# Side-chain swaps in a minibinder against a YmaF family protein

## The starting interface

The starting design was an 81-residue minibinder that laid its second and third helices across the strands and loops of its target, a YmaF family protein from Bacillota. All structures and binding effects described here were computed, not measured.

Target sequence: MPENAEEPGPALKQAEELYRIHVHAQTGATSVAAGHVHMHPGVSGAAQGRGASHYHRLWGATTYNDGHFHTYNGQTGPAELLGDGYHTHYFRFDTSYNEGHDHVLAGFVEPVREMPG

Starting binder sequence: DIEELLEKLRRAVREHPGDQTLQAVLAKAEVAVKILARVRGPRRSELARRNLAIFREELANAPPSPPVEEIDRFIIELMRQ

This is the structural model for those sequences.
């Protein structure tokens, strides 16, 4: 009885592991809600998924503005390849609901080079 | 060029340190310029348009802000990419 499909070879497995060890910095403003915004600086989690389809979790707290803050916990879309081994990710998701409202986080993470420099 | 316009936008933020709309625009502009620096050709134009859409959404409901020519110039340059 076969236990598994064929395992990936060492070179492919190492390439996938290199993708898993990177993160992206990100920041920006939320959407305007209730007359204000928050900034959401942070660093993503490690890559999840495989190759160009990998994505990152984004989570944390926003800045304290207008007497409160929000938390966020969402994820990016798949990798979007740029030149010279760089890539970025788009994201769009809601903050926690606090003080009678929430905000949207949308934007791109800072690009990262996947290949050793 | 877009790098020069980014620096002018940074100056505008320093001159208006309490303006949340300017801070939000600068945060998005910093990332947009980093992305565009890594891409050429039609992909550059497409990513510029996607960043422009983010800017327009942010500005559509922004709190009142002093008129800042640097925002308009940056938006025009994104449209030209």
């Amino acid at each position: 009885m076969p236990e598994n499909a064929e395992e990936p070879g060492p070179a492919l497995k190492q390439a996938e592991e290199l993708y898993r060890i990177h993160v992206h910095a990100q920041t920006g403003a939320t959407s305007v809600a209730a007359g204000h915004v928050h900034m959401h600086p942070g660093v993503s989690g490690a890559a999840q998924g495989r190759g160009a389809s990998h994505y990152h979790r984004l989570w944390g707290a926003t800045t304290y503005n207008d007497g409160h803050f929000h938390t966020y916990n969402g994820q990016t879309g798949p990798a979007e390849l740029l030149g010279d081994g760089y890539h970025t990710h788009y994201f769009r998701f809601d903050t926690s609901y606090n003080e009678g409202h929430d905000h949207v986080l949308a934007g791109f993470v800072e690009p990262v080079r996947e290949m050793p420099g | 060029d877009i790098e020069e316009l980014l620096e002018k936008l940074r100056r505008a933020v320093r001159e208006h340190p309490g303006d949340q709309t300017l801070q939000a625009v600068l945060a998005k502009a910093e990332v947009a310029v980093k992305i565009l620096a890594r891409v050429r050709g039609p992909r550059r134009s497409e990513l510029a348009r996607r960043n422009l859409a983010i800017f327009r959404e942010e500005l559509a409901n922004a709190p009142p802000s002093p008129p800042v020519e640097e925002i308009d110039r940056f938006i025009i340059e994104l449209m030209r990419q």

Binder residues V31, I35, L47, R50, N51 and I54 gathered around target F108. Salt bridges joined binder K34, R50 and E57 to target E110, E80 and R92, respectively. Along helix 2, binder A24 and A27 lay against target A29 and G28, binder K28 hydrogen-bonded to the backbone of target A106, and binder R38 reached target L82 and Y86.

## Helix 2 and its neighbors

The predicted effect of A27I, E57D and N61Q together was unfavorable, and the starting design remained the running best. The mutant could not be placed reliably on the target. A larger residue may have crowded target G28, or the shorter aspartate may have fallen short of target R92, but the swaps were not tested separately.

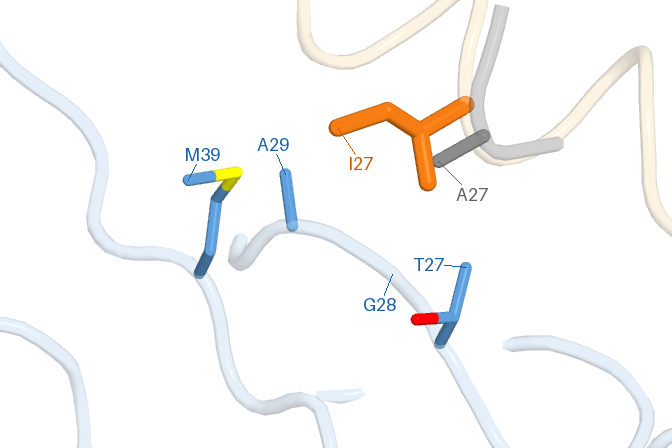
A27I is shown with the old side chain in gray, the new one in orange, and target T27, G28, A29 and M39 in blue. Here and below, any dashes link polar atoms that lie close in one sampled model; some don't hold up in repeat predictions, and the text doesn't count them.

Under A24L, modelled binding was worse. Leucine rested on target A29 as alanine had, while binder I54 lost contact with target G107. The extra bulk may have shifted the binder without finding a new partner.

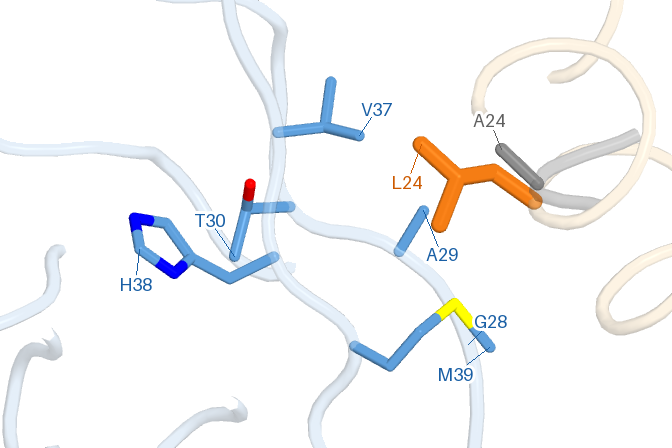
A24L is shown beside target G28, A29, T30 and M39.

When A24G was made, predicted binding went up, and this mutant became the running best. Where alanine had pressed on target A29, glycine only grazed target G28, A29 and M39. Glycine usually costs helix stability, but removing the methyl group plausibly let helix 2 settle more comfortably against this loop.

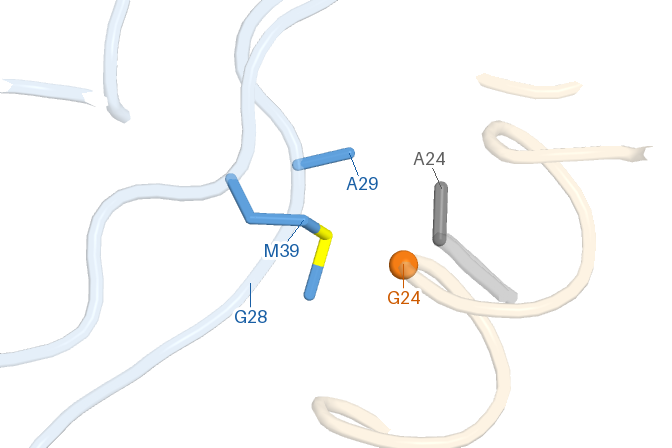
A24G is shown beside target G28, A29 and M39.

The binder was next altered by R38I. Its predicted grip tightened, and the swap was carried forward. Isoleucine gave up the hydrogen bonds to target G83 and Y86, kept the packing against target L82 and Y86, and added target P111. A compact hydrophobic side chain appeared to suit this largely nonpolar patch.

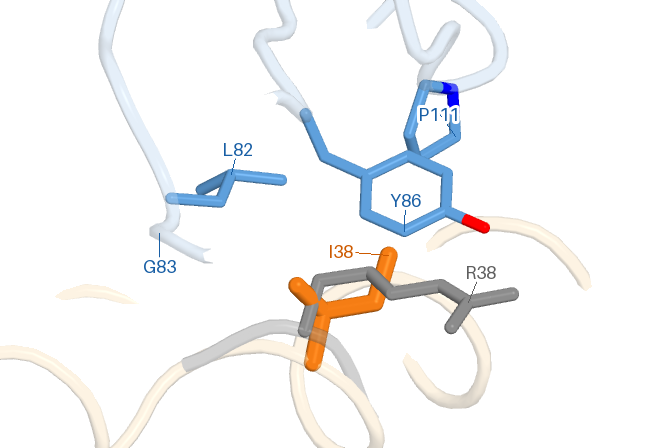
R38I is shown with target L82, G83, Y86 and P111.

For G24L, the computed effect on binding was strongly unfavorable. Leucine replaced glycine's glancing contacts with packing on target A29, and binder Q20 gained contacts with target H36 and V37. However, binder A27, K34 and I54 lost their packing on target T27, E110 and G107, respectively. Bulk at position 24 again seemed to disturb the wider fit.

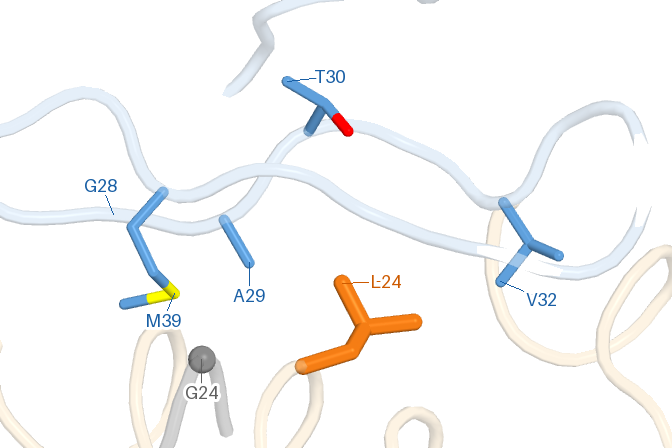
G24L is shown beside target G28, A29, T30 and M39.

Under A27L, K34E and E58I, predicted binding was far worse, and no reliable bound arrangement emerged. K34E put a negative charge where lysine had paired with target E110, making repulsion a plausible cause. The hydrophobic swaps near the target's T27 to V32 loop could also have contributed.

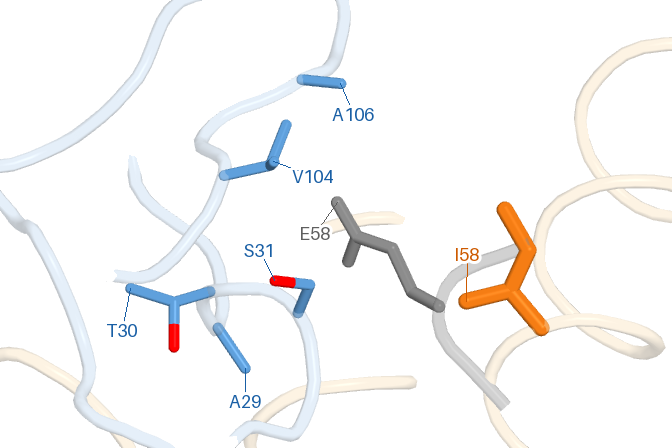
E58I is overlaid on the earlier design's pose, near target A29, T30, S31, V104 and A106.

With A27S alone, expected binding went down. Alanine had sat against target T27, whereas serine merely brushed target T27, G28 and M39, and binder P63 lost contact with target V32. The hydroxyl may have been partly shielded from water without a hydrogen bond in return.

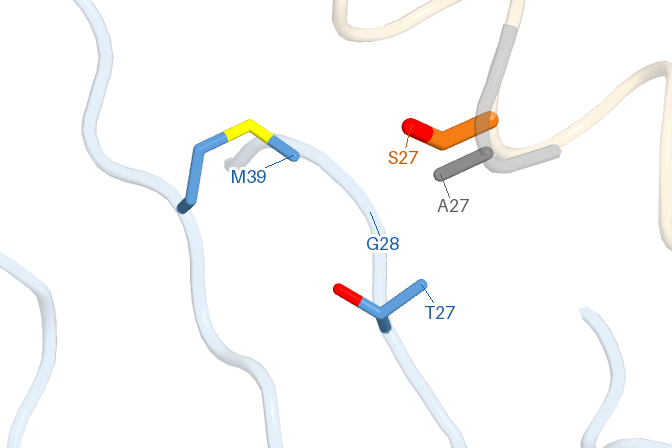
A27S is shown beside target T27, G28 and M39.

## The helix pair over the target's strands

The swap R50I, in helix 3, greatly loosened the binder's predicted grip. Arginine had both formed a salt bridge with target E80 and leaned on target F108. The mutant's placement was too uncertain to assign contacts, but a short, uncharged isoleucine would be unable to fill both roles.

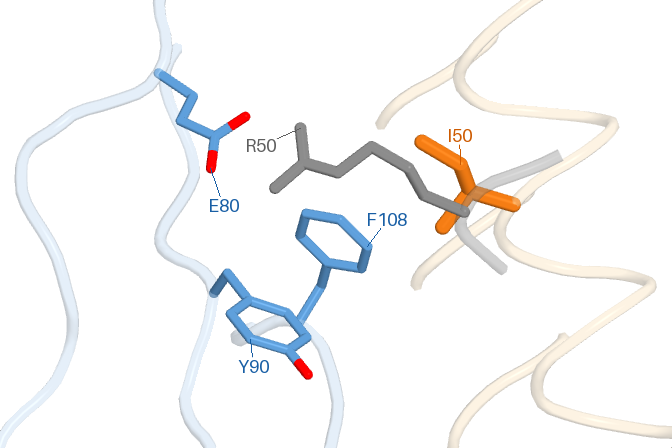
R50I is overlaid on the earlier design's pose, near target E80, Y90 and F108.

The combination of K28V, I38F and N51V had a strongly unfavorable modelled effect. Binder K28 had hydrogen-bonded to the backbone of target A29 and A106, while valine made no lasting contact. Binder F38 retained target L82 and Y86 but lost P111, and binder V51 scarcely reached target F108, on which asparagine had rested. Each swap removed something, so none could be singled out.

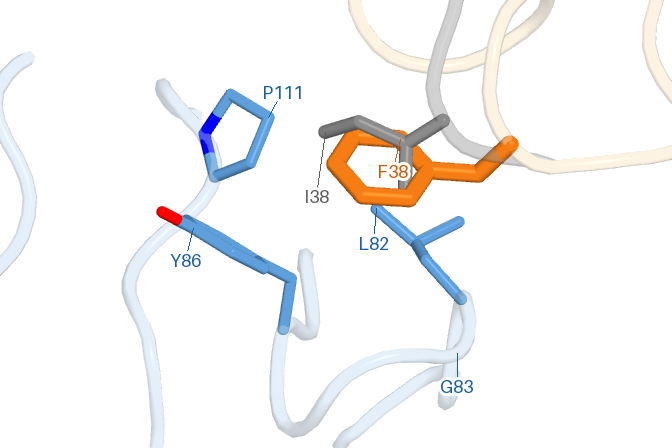
I38F is shown with target L82, G83, Y86 and P111.

Under V39I, in the loop after helix 2, computed binding was worse. Isoleucine packed against target L82, which valine had only skimmed. That added contact did not explain the decline.

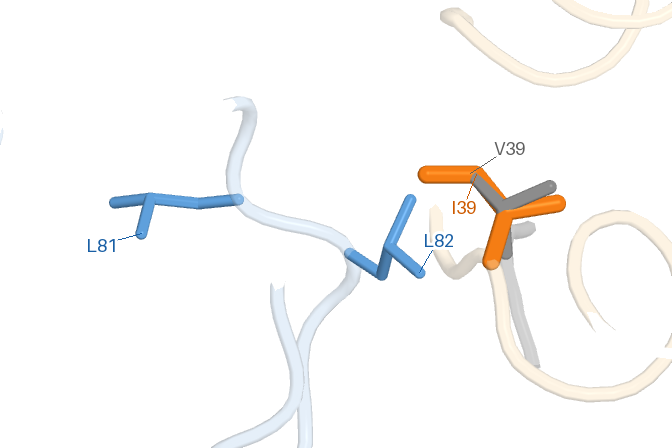
V39I is shown beside target L81 and L82.

When Q23R, I54V and E58D were made together, predicted binding rose, and all three joined G24 and I38 in the running best. Binder R23 lay on target M39, as glutamine had. Binder V54 kept target G107 but exchanged target Y90 and F108 for A106. Binder D58 formed a backbone-to-backbone hydrogen bond with target V32, which glutamate had hardly touched, although binder P63 lost its contact there. The shorter side chains may have let helix 3 sit closer, but the gain could be assigned only to the set.

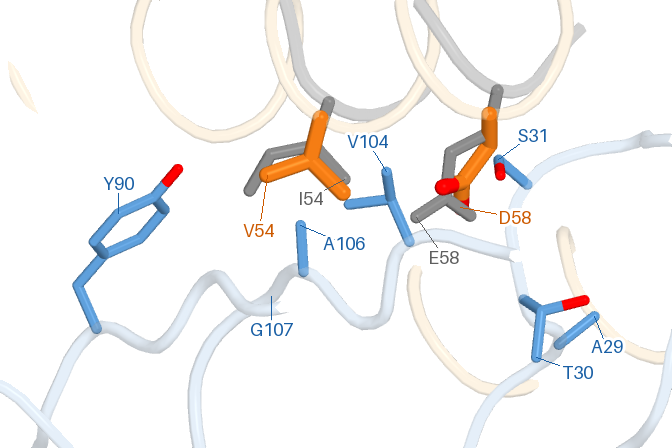
I54V and E58D are shown with target A29, T30, S31, Y90, A106 and G107.

## The flanks of the interface

The binder was then altered by Q20L, A27E and I38R. Its predicted grip stayed about the same, and the running best was retained. Binder L20 turned light contacts into packing on target V37 and M39, while binder E27 kept target T27 and hydrogen-bonded to the backbone of target G28. Binder R38 lost target P111 but regained its hydrogen bonds and formed a salt bridge with target D84. Gains and losses may have cancelled.

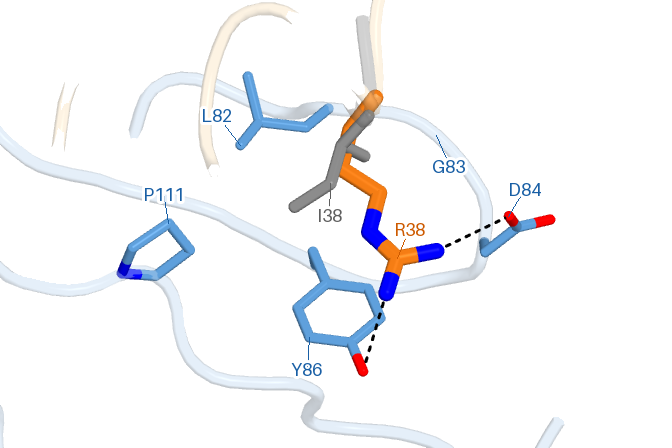
I38R is shown with target L82, G83, D84, Y86 and P111.

The computed effect of V31I, I38R and E46R was unfavorable. Binder I31 kept target E110 but lost target F108, and binder R38 again traded target P111 for hydrogen bonds. Position 46 made no stable contact with either side chain. The bond between binder D58 and target V32 also disappeared, leaving several possible causes.

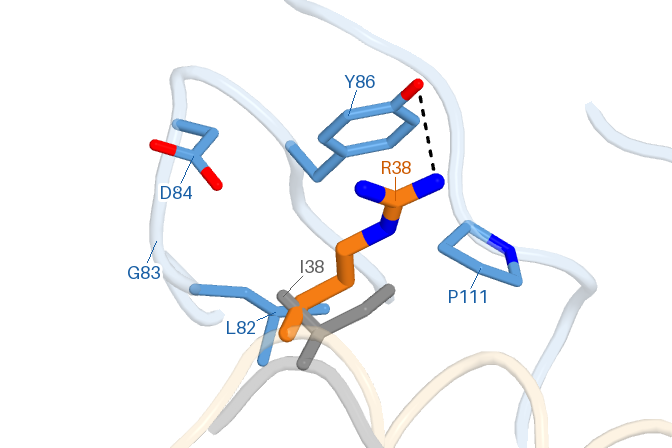
I38R is shown among target L82, G83, D84, Y86 and P111.

Under A27D, L47F and A62R, modelled binding was essentially unaffected, and the swaps were not kept. Binder D27 added target G28 to the contact with target T27, binder F47 reached target L82 as well as F108, and position 62 still only grazed target V32. Binder Q20 also gained contacts with target M39 and N65. More contacts thus brought no clear advantage.

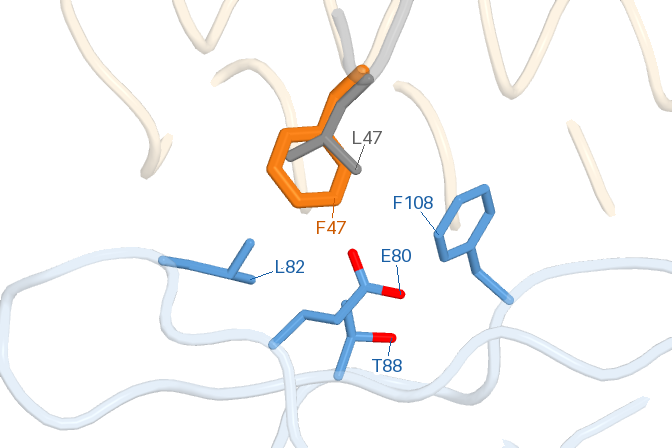
L47F is shown with target E80, L82, T88 and F108.

When K28Y was made, predicted binding fell sharply, and the mutant had no dependable placement. Lysine had lain along target G28 while hydrogen-bonding to the backbone of target A29 and A106. A rigid aromatic ring probably could not replace that slender chain and its amino group, an interpretation consistent with the earlier loss of these bonds with valine.

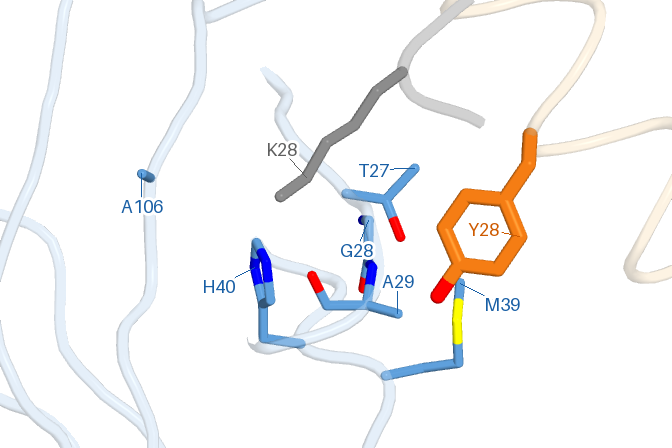
K28Y is overlaid on the earlier design's pose, near target T27, G28, A29 and A106.

The binder was altered by I38R alone, and its expected grip loosened greatly. Arginine restored the hydrogen bonds to target G83 and Y86 but lost target P111, which binder I35 picked up. Farther away, binder A27 left target T27, and binder V54 left target A106 and G107. This isolated reversal suggested that position 38 influenced the seating of both helices.

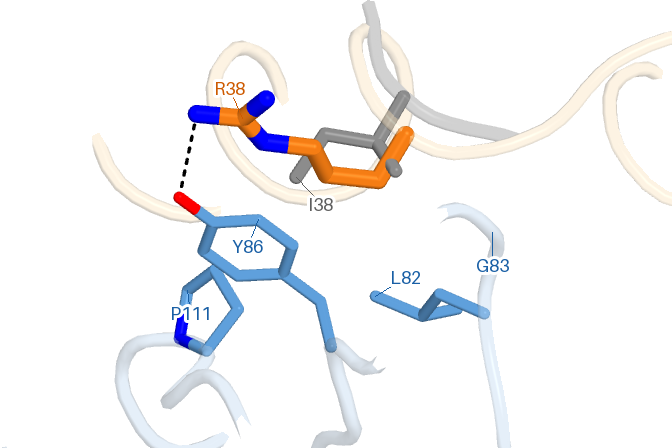
I38R is shown beside target L82, G83, Y86 and P111.

For A27E, I38R and V39A together, the predicted effect was strongly unfavorable. Binder E27 replaced packing on target T27 with a hydrogen bond and reached target M39, while position 39 stayed at the margin of target L82. Binder R38 made the same exchange as before, binder V54 again lost target A106 and G107, and binder V31 lost target F108. The resemblance to the single mutant suggested that I38R accounted for much of the decline.

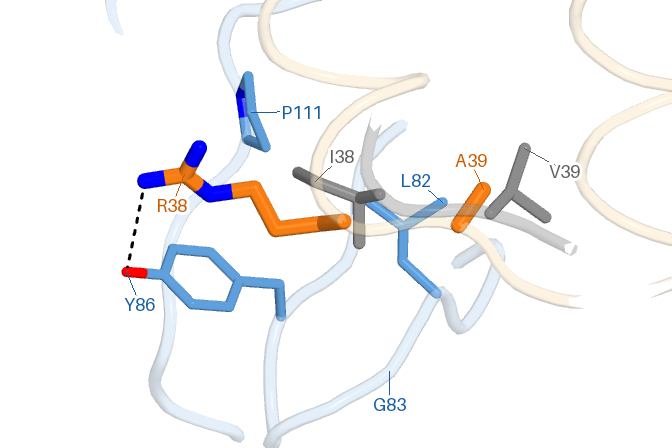
I38R and V39A are shown with target L82, G83, Y86 and P111.

Under Q20L, computed binding was about unchanged, and the running best stood. Leucine settled on target V37, which glutamine had only brushed, and binder I35 gained target P111, but binder D58 lost its bond to target V32. Q20L alone therefore did not explain why its earlier combination with A27E had tolerated I38R.

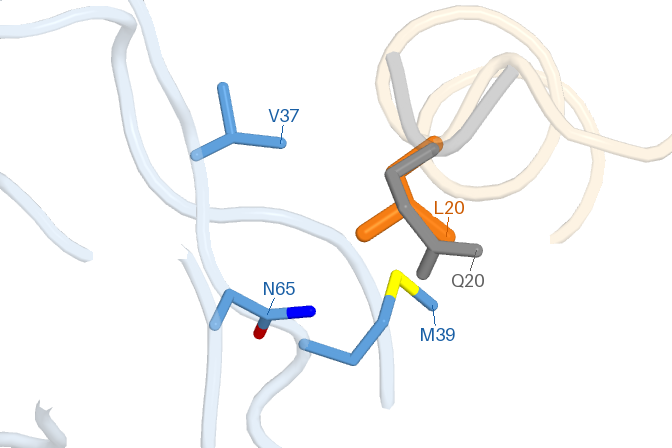
Q20L is shown beside target V37, M39 and N65.

## The interface as a whole

The best design overall carried Q23R, A24G, R38I, I54V and E58D. It was predicted to bind far better than the starting design, with a confidently modelled interface.

Final binder sequence: DIEELLEKLRRAVREHPGDQTLRGVLAKAEVAVKILAIVRGPRRSELARRNLAVFREDLANAPPSPPVEEIDRFIIELMRQ

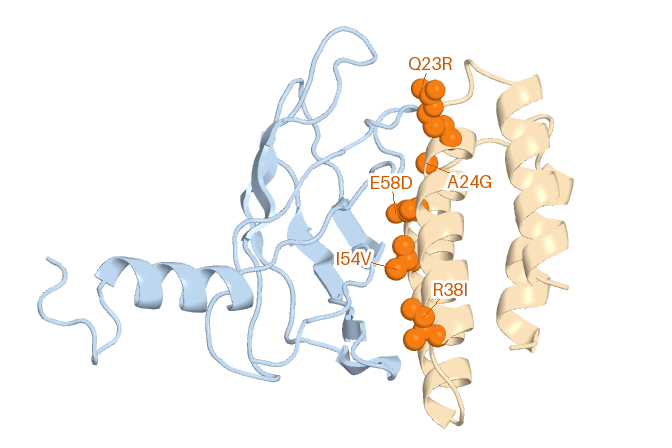
The whole final complex is shown with the target in pale blue, the binder in pale orange, and side chains that differ from the start as orange spheres.

The predictions favored a binder that surrounded target F108 with V31, I35, L47, R50 and N51, bordered by salt bridges from binder K34 to target E110, binder R43 and R50 to target E80, and binder E57 to target R92. Single swaps most clearly supported long, positively charged side chains at binder positions 28 and 50, lysine to reach the target backbone and arginine to span target E80 and F108. They also favored glycine over alanine or leucine at 24, alanine over serine at 27, and hydrophobic isoleucine at 38 against target L82, Y86 and P111. Binder R23, V54 and D58 were favored as a group.

The predictions argued against bulk at binder position 24, tyrosine at 28, isoleucine at 39 or 50 and, in most settings, arginine at 38. They gave little reward for new local contacts when either helix lost contacts elsewhere.